The target was the heat shock 70 kDa protein from fabids.

Target sequence: MVQEAERYKAEDEEVKKKVDAKNSLENLAYNMRNTVKDDKFAGKMNPSDKEKIEKAVDETIEWLDRNLLAEVEEFQDKLKELEGLCNPIISNMYQGSGADDIPNGAGYGKSSTGGAGPKIEEVD

Starting minibinder sequence: QPPLDSLSESEFIEILLIFINIIRELKRRIKTASGDERRIYRRLLRRVQRYGNAFFQRYLRFLRRQAQ

A model of the two together, with the target as the first chain:
């Protein structure tokens, strides 16, 4: 079946897209797990928010272990779900400790409301 | 038993594509099946996913060794 078909560039690219999508989700999950376990952040985070992030991260890692060959869209949906839970908690933590600081490395236009970032959010 | 490093990357990818295609077909059949047929396809899907996940882990270990 597949073994006689000439391997097309599109098929190789598909496997590599899956690896990339899996890695993005995995990196976020482990980065968030490390963040909530870091003593500097753990002390600043209320216990309920820490528990929410830990649970979501653990569920994501468990899902990853069972679904390594999921579709790219499934990895992306899980990524959005995890980001949607974690980002507000992290943002509130920074706002609670100071002015509206932009999270990690992002140049979002919080300091300039008129220029909300480029109208970018491509069709997701 | 055969060691993971006996496969080339292209051989890993060929086998992964076989798993991927089988999983897609089973998911498609589950969408249109009902009753006992759907249950049978779900059981097969879970088994294929388990073997495919284990094989994908072997591929990820292969990639890590190449990057050493």
């Amino acid at each position: 079946m597949v073994q006689e078909a000439e391997r097309y560039k599109a098929e190789d690219e598909e496997v590599k897209k899956k690896v990339d999508a899996k890695n993005s989700l995995e990196n976020l999950a482990y980065n968030m797990r490390n963040t909530v376990k870091d003593d500097k952040f753990a002390g600043k985070m209320n216990p309920s928010d820490k528990e929410k992030i830990e649970k979501a991260v653990d569920e994501t890692i468990e899902w990853l272990d069972r679904n390594l060959l999921a579709e790219v869209e499934e990895f992306q949906d899980k990524l959005k779900e995890l980001e949607g839970l974690c980002n507000p908690i992290i943002s509130n933590m920074y706002q609670g400790s100071g002015a509206d600081d932009i999270p990690n490395g992002a140049g979002y236009g919080k300091s300039s409301t008129g220029g909300a970032g480029p109208k970018i959010e491509e069709v997701d | 038993q055969p060691p993971l490093d006996s496969l080339s990357e292209s051989e890993f990818i060929e086998i992964l594509l076989i798993f991927i295609n089988i999983i897609r077909e089973l998911k498609r059949r589950i969408k249109t099946a009902s009753g006992d047929e759907r249950r049978i396809y779900r059981r097969l899907l879970r088994r294929v996913q388990r073997y495919g996940n284990a094989f994908f882990q072997r591929y990820l270990r292969f990639l890590r060794r190449q990057a050493q």

All structures and binding effects here are model predictions, and experiments might show otherwise.

## Design 1: I20E+Q49H

Relative to the starting binder, the first baseline, I20E+Q49H was predicted to be deleterious. I20, in the binder's first helix, had packed against target K18 and L69, while Q49, in the second, had only grazed target N67. The variant could not be placed reliably. A charge beside L69 may have been costly, although the two mutations were not separated.

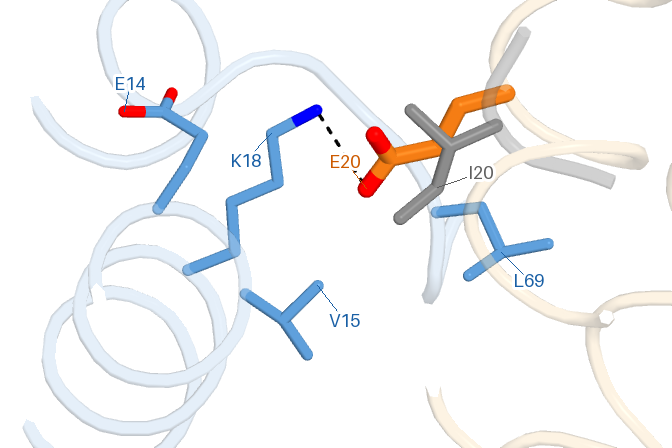
I20E with target E14, V15, K18 and L69, showing the old side chain in gray, the new one in orange and target residues in blue. Only one of the repeated predictions is pictured each time, with dashes for its possible hydrogen bonds; the text follows the consensus of the predictions, so the two can differ.

## Design 2: I22M+Q57R

Predicted affinity increased greatly with I22M+Q57R, which became the baseline. Binder position 22 made no persistent target contact as either residue. In the second helix, R57 kept the packing of Q57 against target L68 and added a hydrogen bond to the backbone of target D65. Arginine's long stem and polar tip plausibly suited both roles, though M22 may have contributed indirectly.

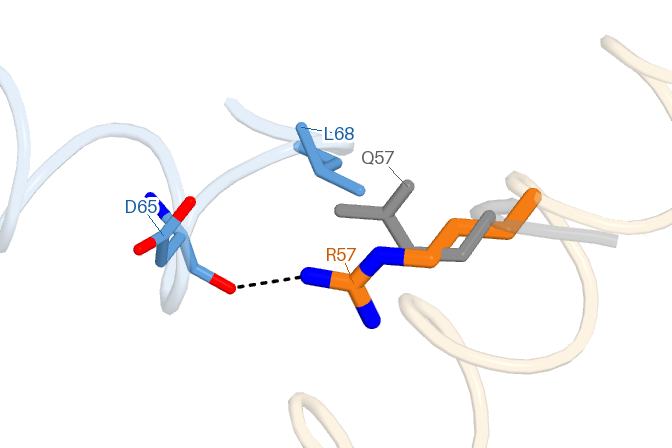
Q57R beside target D65 and L68.

## Design 3: S10A+L60E

S10A+L60E was predicted to boost binding, and both mutations were carried forward. Binder position 10 had no stable target contact before or after. In the second helix, L60 had rested against target V19 and K22, whereas E60 formed a salt bridge with K22. This pairing may have outweighed the lost packing and the nearby negative charge of target E26, but its effect was not isolated.

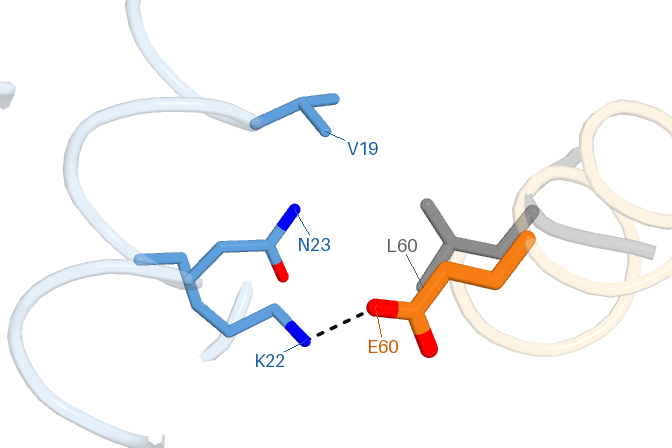
L60E with target V19, K22 and N23.

## Design 4: E9D

E9D was predicted to be neutral and was not retained. In the binder's first helix, the shorter aspartate lost the salt bridge to target K16 and remained near the like-charged target D12. That bridge therefore appeared to contribute little.

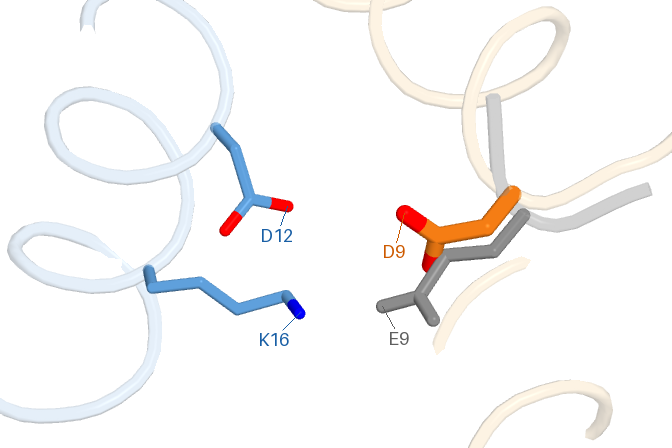
E9D near target D12 and K16.

## Design 5: L16Y

L16Y was predicted to diminish binding sharply. Binder L16, in the first helix, had only brushed target V15 and L69, yet the tyrosine variant had no reliable bound structure. The site may have lacked room for a large ring with a polar hydroxyl.

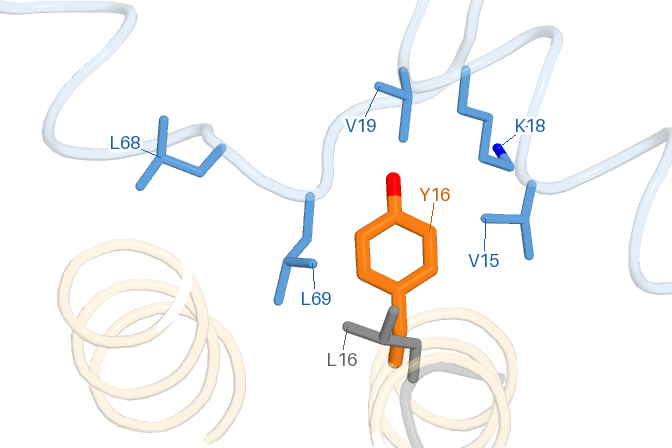
L16Y among target V15, K18, V19, L68 and L69.

## Design 6: I23T+R24N

I23T+R24N caused a large decrease in predicted affinity. In the binder's first helix, I23 had packed against target L69, and R24 had formed salt bridges with target E14 and E71. No dependable binding mode emerged. Reduced hydrophobic surface, loss of the positive charge, or both could have been responsible.

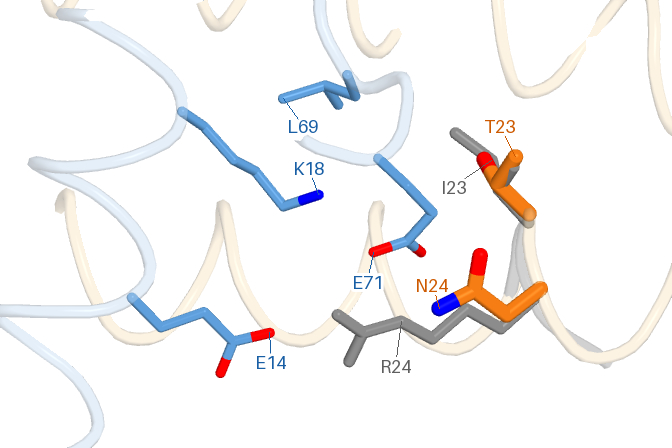
I23T+R24N overlaid on the earlier pose, with target E14, K18, L69 and E71.

## Design 7: R46E+N53F

R46E+N53F was predicted to be strongly deleterious. Binder position 46 stayed out of regular contact, but N53, in the second helix, had hydrogen-bonded to the backbone of target D65, R66 and L68. F53 lay against target R66, N67, L68 and L69 without these bonds, and binder F19 lost its packing on L69. The exposed backbone probably needed a polar partner more than a hydrophobic cover, although the charge reversal at 46 could also have mattered.

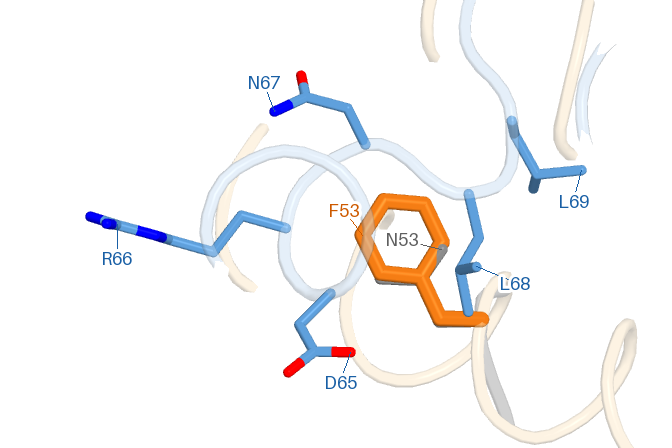
N53F with target D65, R66, N67, L68 and L69, the old binder overlaid on the new pose.

## Design 8: A10S+Y59G

Predicted affinity decreased with A10S+Y59G. The return to serine at binder position 10 made no lasting contact, and glycine removed the light touch of Y59, in the second helix, on target V15, K16 and V19. Binder L16 gained packing on target L69, but I13 lost target D12 and V15, and E9 lost its bridge to K16. The tyrosine may have supported the neighboring helix, though reversing S10A could have shared the cost.

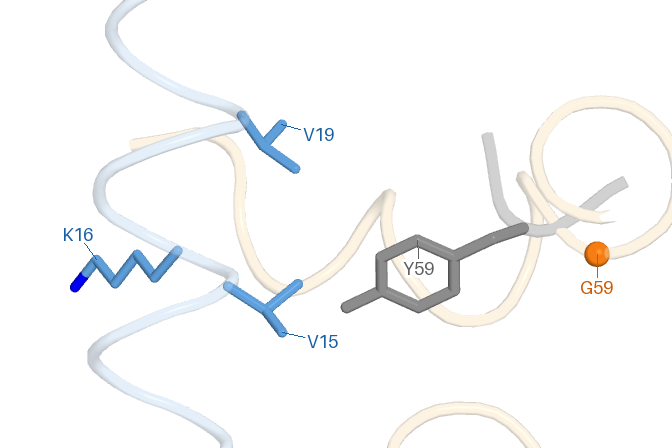
Y59G facing target V15, K16 and V19.

## Design 9: F19N+R24K

F19N+R24K was predicted to weaken binding substantially. In the binder's first helix, K24 preserved both of arginine's salt bridges, to target E14 and E71, while N19 scarcely reached target L69, against which F19 had packed. Binder N53 gained packing on target R66. Loss of the aromatic ring was the likelier cause, although neither mutation was tested alone.

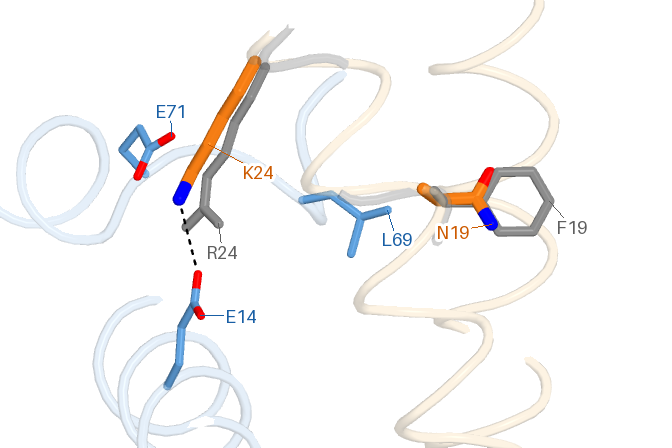
F19N+R24K with target E14, L69 and E71, the old binder overlaid on the new pose.

## Design 10: Y59K

On its own, Y59K was predicted to be highly deleterious. Lysine made no consistent target contact. Binder L16 again gained packing on target L69, while E9 lost its bridge to target K16 and R24 its packing on target E71. Since Y59 had touched the target so lightly, the size of the effect suggested a role in holding the binder's helices in position.

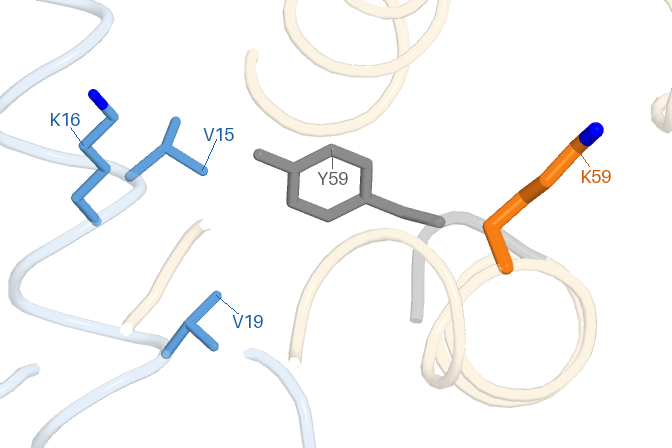
Y59K opposite target V15, K16 and V19.

## Design 11: I13W+F56A

Predicted affinity fell steeply with I13W+F56A. Binder I13, in the first helix, had packed against target E11, D12 and V15, and F56, in the second, against target V19, K22, L68 and L69. The variant's placement was uncertain. Tryptophan may have crowded one site, alanine may have left a cavity at the other, or both.

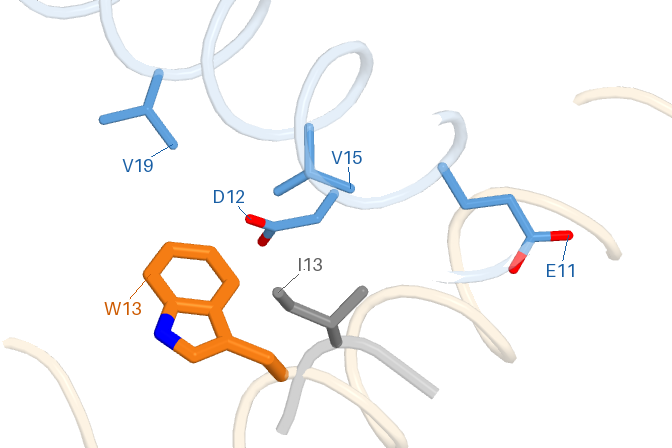
I13W with target E11, D12, V15 and V19.

## Design 12: L17I+Y59D

L17I+Y59D was predicted to diminish binding markedly. In the binder's first helix, I17 retained leucine's packing on target E11 and V15, but D59 made no stable contact. Binder L16 gained packing on target L69, while E9 and E60 lost their bridges to target K16 and K22, respectively. The resemblance to Y59G and Y59K pointed to loss of the tyrosine rather than to any particular charge, without excluding a cost from L17I.

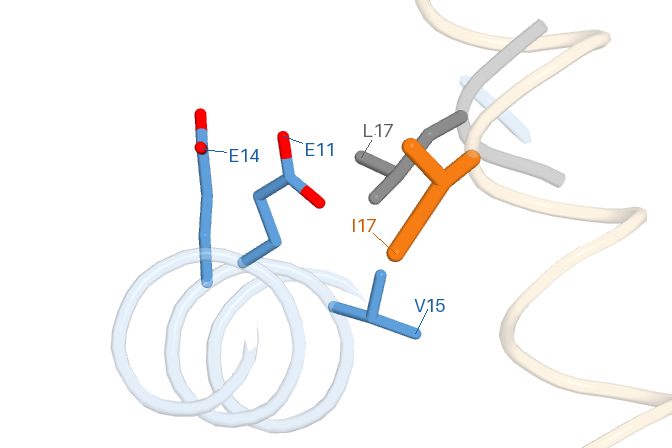
L17I beside target E11, E14 and V15.

## Design 13: F56L+L63E

F56L+L63E left predicted affinity essentially unchanged and was not adopted. In the binder's second helix, L56 still packed against target K22, L68 and L69, though no longer against V19, and E63 gave up a marginal contact with V19. A sizeable aliphatic side chain thus seemed adequate at position 56.

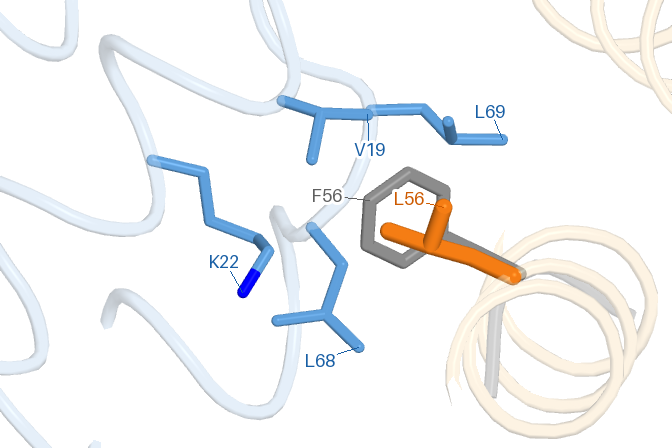
F56L among target V19, K22, L68 and L69.

## Design 14: K27A

K27A was predicted to be deleterious. Binder K27, in the first helix, had formed a salt bridge with target E74, and alanine offered no replacement contact. As this was the only mutation, the charge pair probably made a real contribution to the modelled binding.

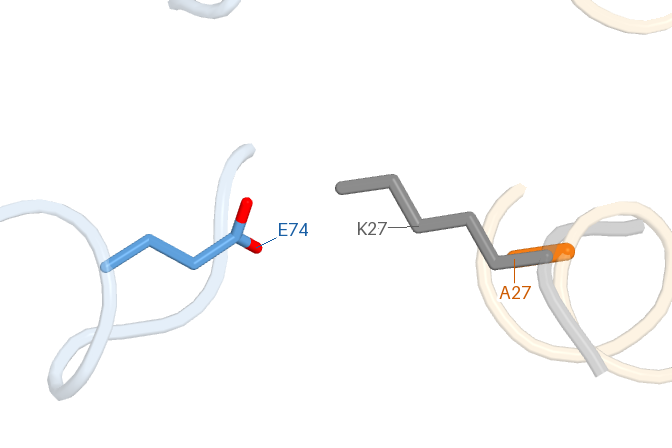
K27A opposite target E74.

## Design 15: E9A+L16G

A large drop in predicted affinity followed E9A+L16G. The binder adopted a different pose, with A9 against target E83 instead of near D12 and K16, and G16 lacking leucine's light contacts with target V15 and L69. Because the bridge from E9 had appeared dispensable, destabilization of the first helix by glycine was the more plausible explanation.

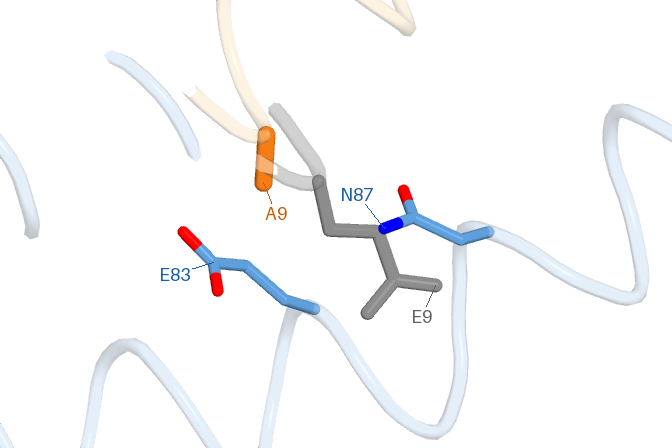
E9A with target E83 and N87, the old binder overlaid on the new pose.

## Design 16: Q1S+T32R

Q1S+T32R was predicted to be neutral, so the baseline stood. Neither binder position, in the N-terminal loop and the first helix respectively, engaged the target consistently before or after mutation.

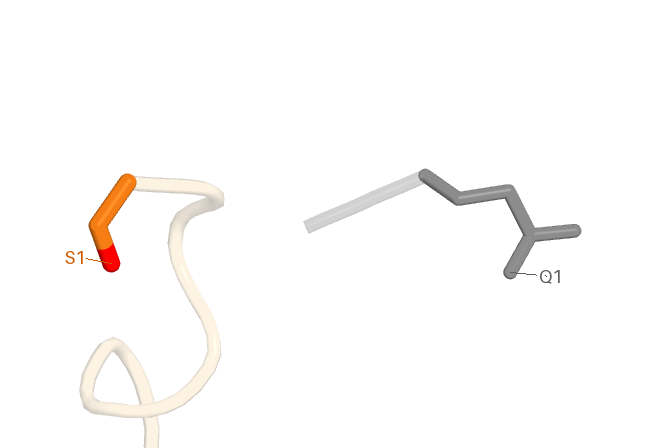
Q1S, with the old binder overlaid on the new pose and no target residue near enough to draw.

## Design 17: L17M

L17M was predicted to be beneficial and joined the baseline. Binder L17 had packed against target E11 and V15, whereas M17 packed against E11 and E14. The flexible, unbranched methionine may have fitted better along the aliphatic stems of these glutamates.

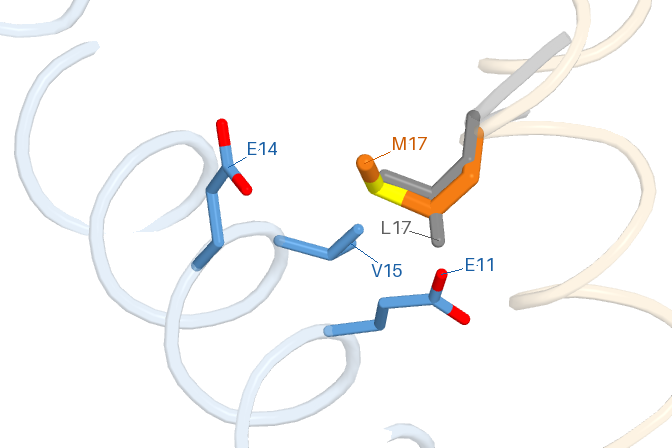
L17M with target E11, E14 and V15.

## Design 18: M17K+R24Y

With M17K+R24Y, predicted affinity decreased greatly. Binder K17 formed salt bridges with target E11 and D12, but Y24 lost the bridges to target E14 and E71. Binder E14 came near the like-charged target D12, while I13 and Y59 lost packing on target E11 and V15, respectively. As with R24N, removing the charge at 24 was a likely cause, though K17 may also have disturbed the fit.

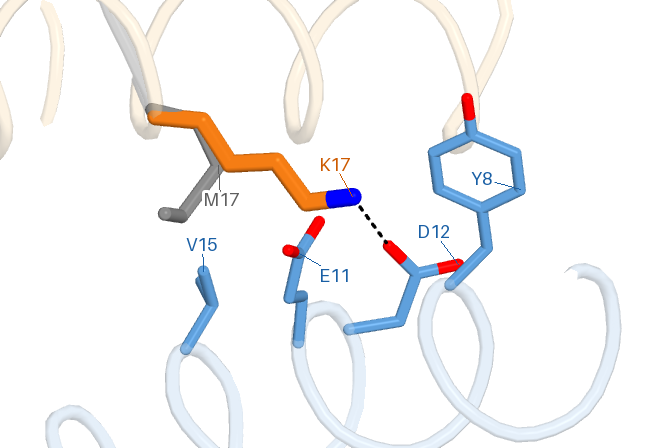
M17K with target Y8, E11, D12 and V15, the old binder overlaid on the new pose.

## Design 19: E9D+K27R

E9D+K27R was predicted to have little effect and was not kept. Binder D9 this time retained the bridge to target K16 and added a hydrogen bond to target Y8, while R27 preserved the bridge to target E74. Binder R57 also gained a hydrogen bond to the backbone of target D65. The contacts did not explain why these additions brought no predicted gain.

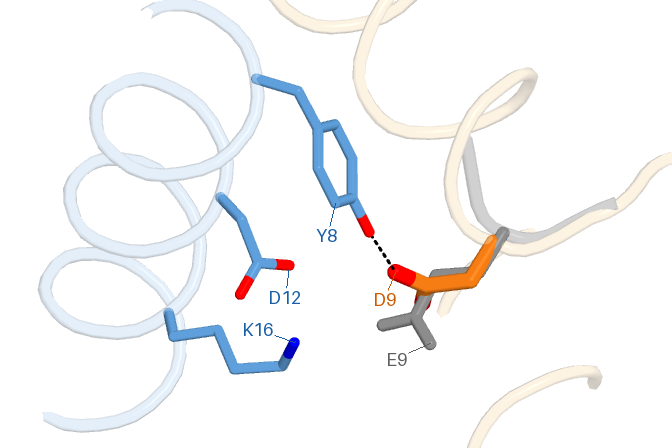
E9D with target Y8, D12 and K16, the old binder overlaid on the new pose.

## Overall design and target preferences

Design 17 was the best overall, carrying S10A+L17M+I22M+Q57R+L60E. Its interface was modelled with confidence, and its predicted affinity was far above that of the starting binder.

Final sequence: QPPLDSLSEAEFIEILMIFINMIRELKRRIKTASGDERRIYRRLLRRVQRYGNAFFRRYERFLRRQAQ

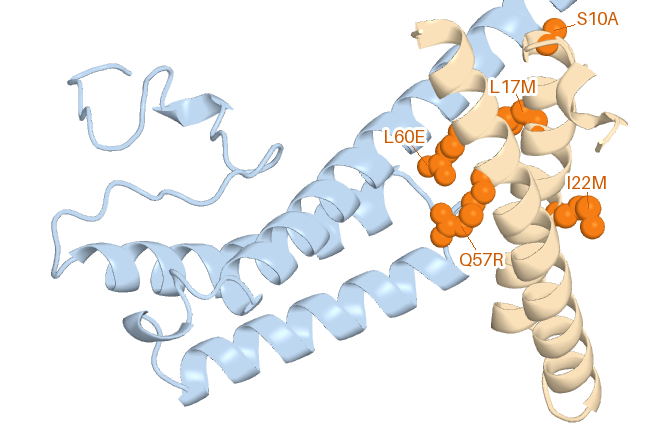
The final complex, with the target in pale blue, the binder in pale orange and side chains that differ from the start as orange spheres.

The predictions favored a hydrophobic center, with binder F19, I20, I23 and F56 around target L69, I13 and L16 against target V15, and methionine at 17 along target E11 and E14. Leucine appeared sufficient at 56, whereas every replacement of Y59 came with weaker predicted binding.

Around this center, they favored complementary polar groups, although several were changed only in pairs. These were positive residues at binder positions 24 and 27 for target E14, E71 and E74, asparagine at 53 for the backbone of target D65, R66 and L68, arginine at 57 for target D65, and glutamate at 60 for target K22. They disfavored designs that put polar residues at 19, 20 or 23, tyrosine or glycine at 16, an aromatic ring at 53, or tryptophan at 13 together with alanine at 56, as well as those that removed the charge at 24 or 27.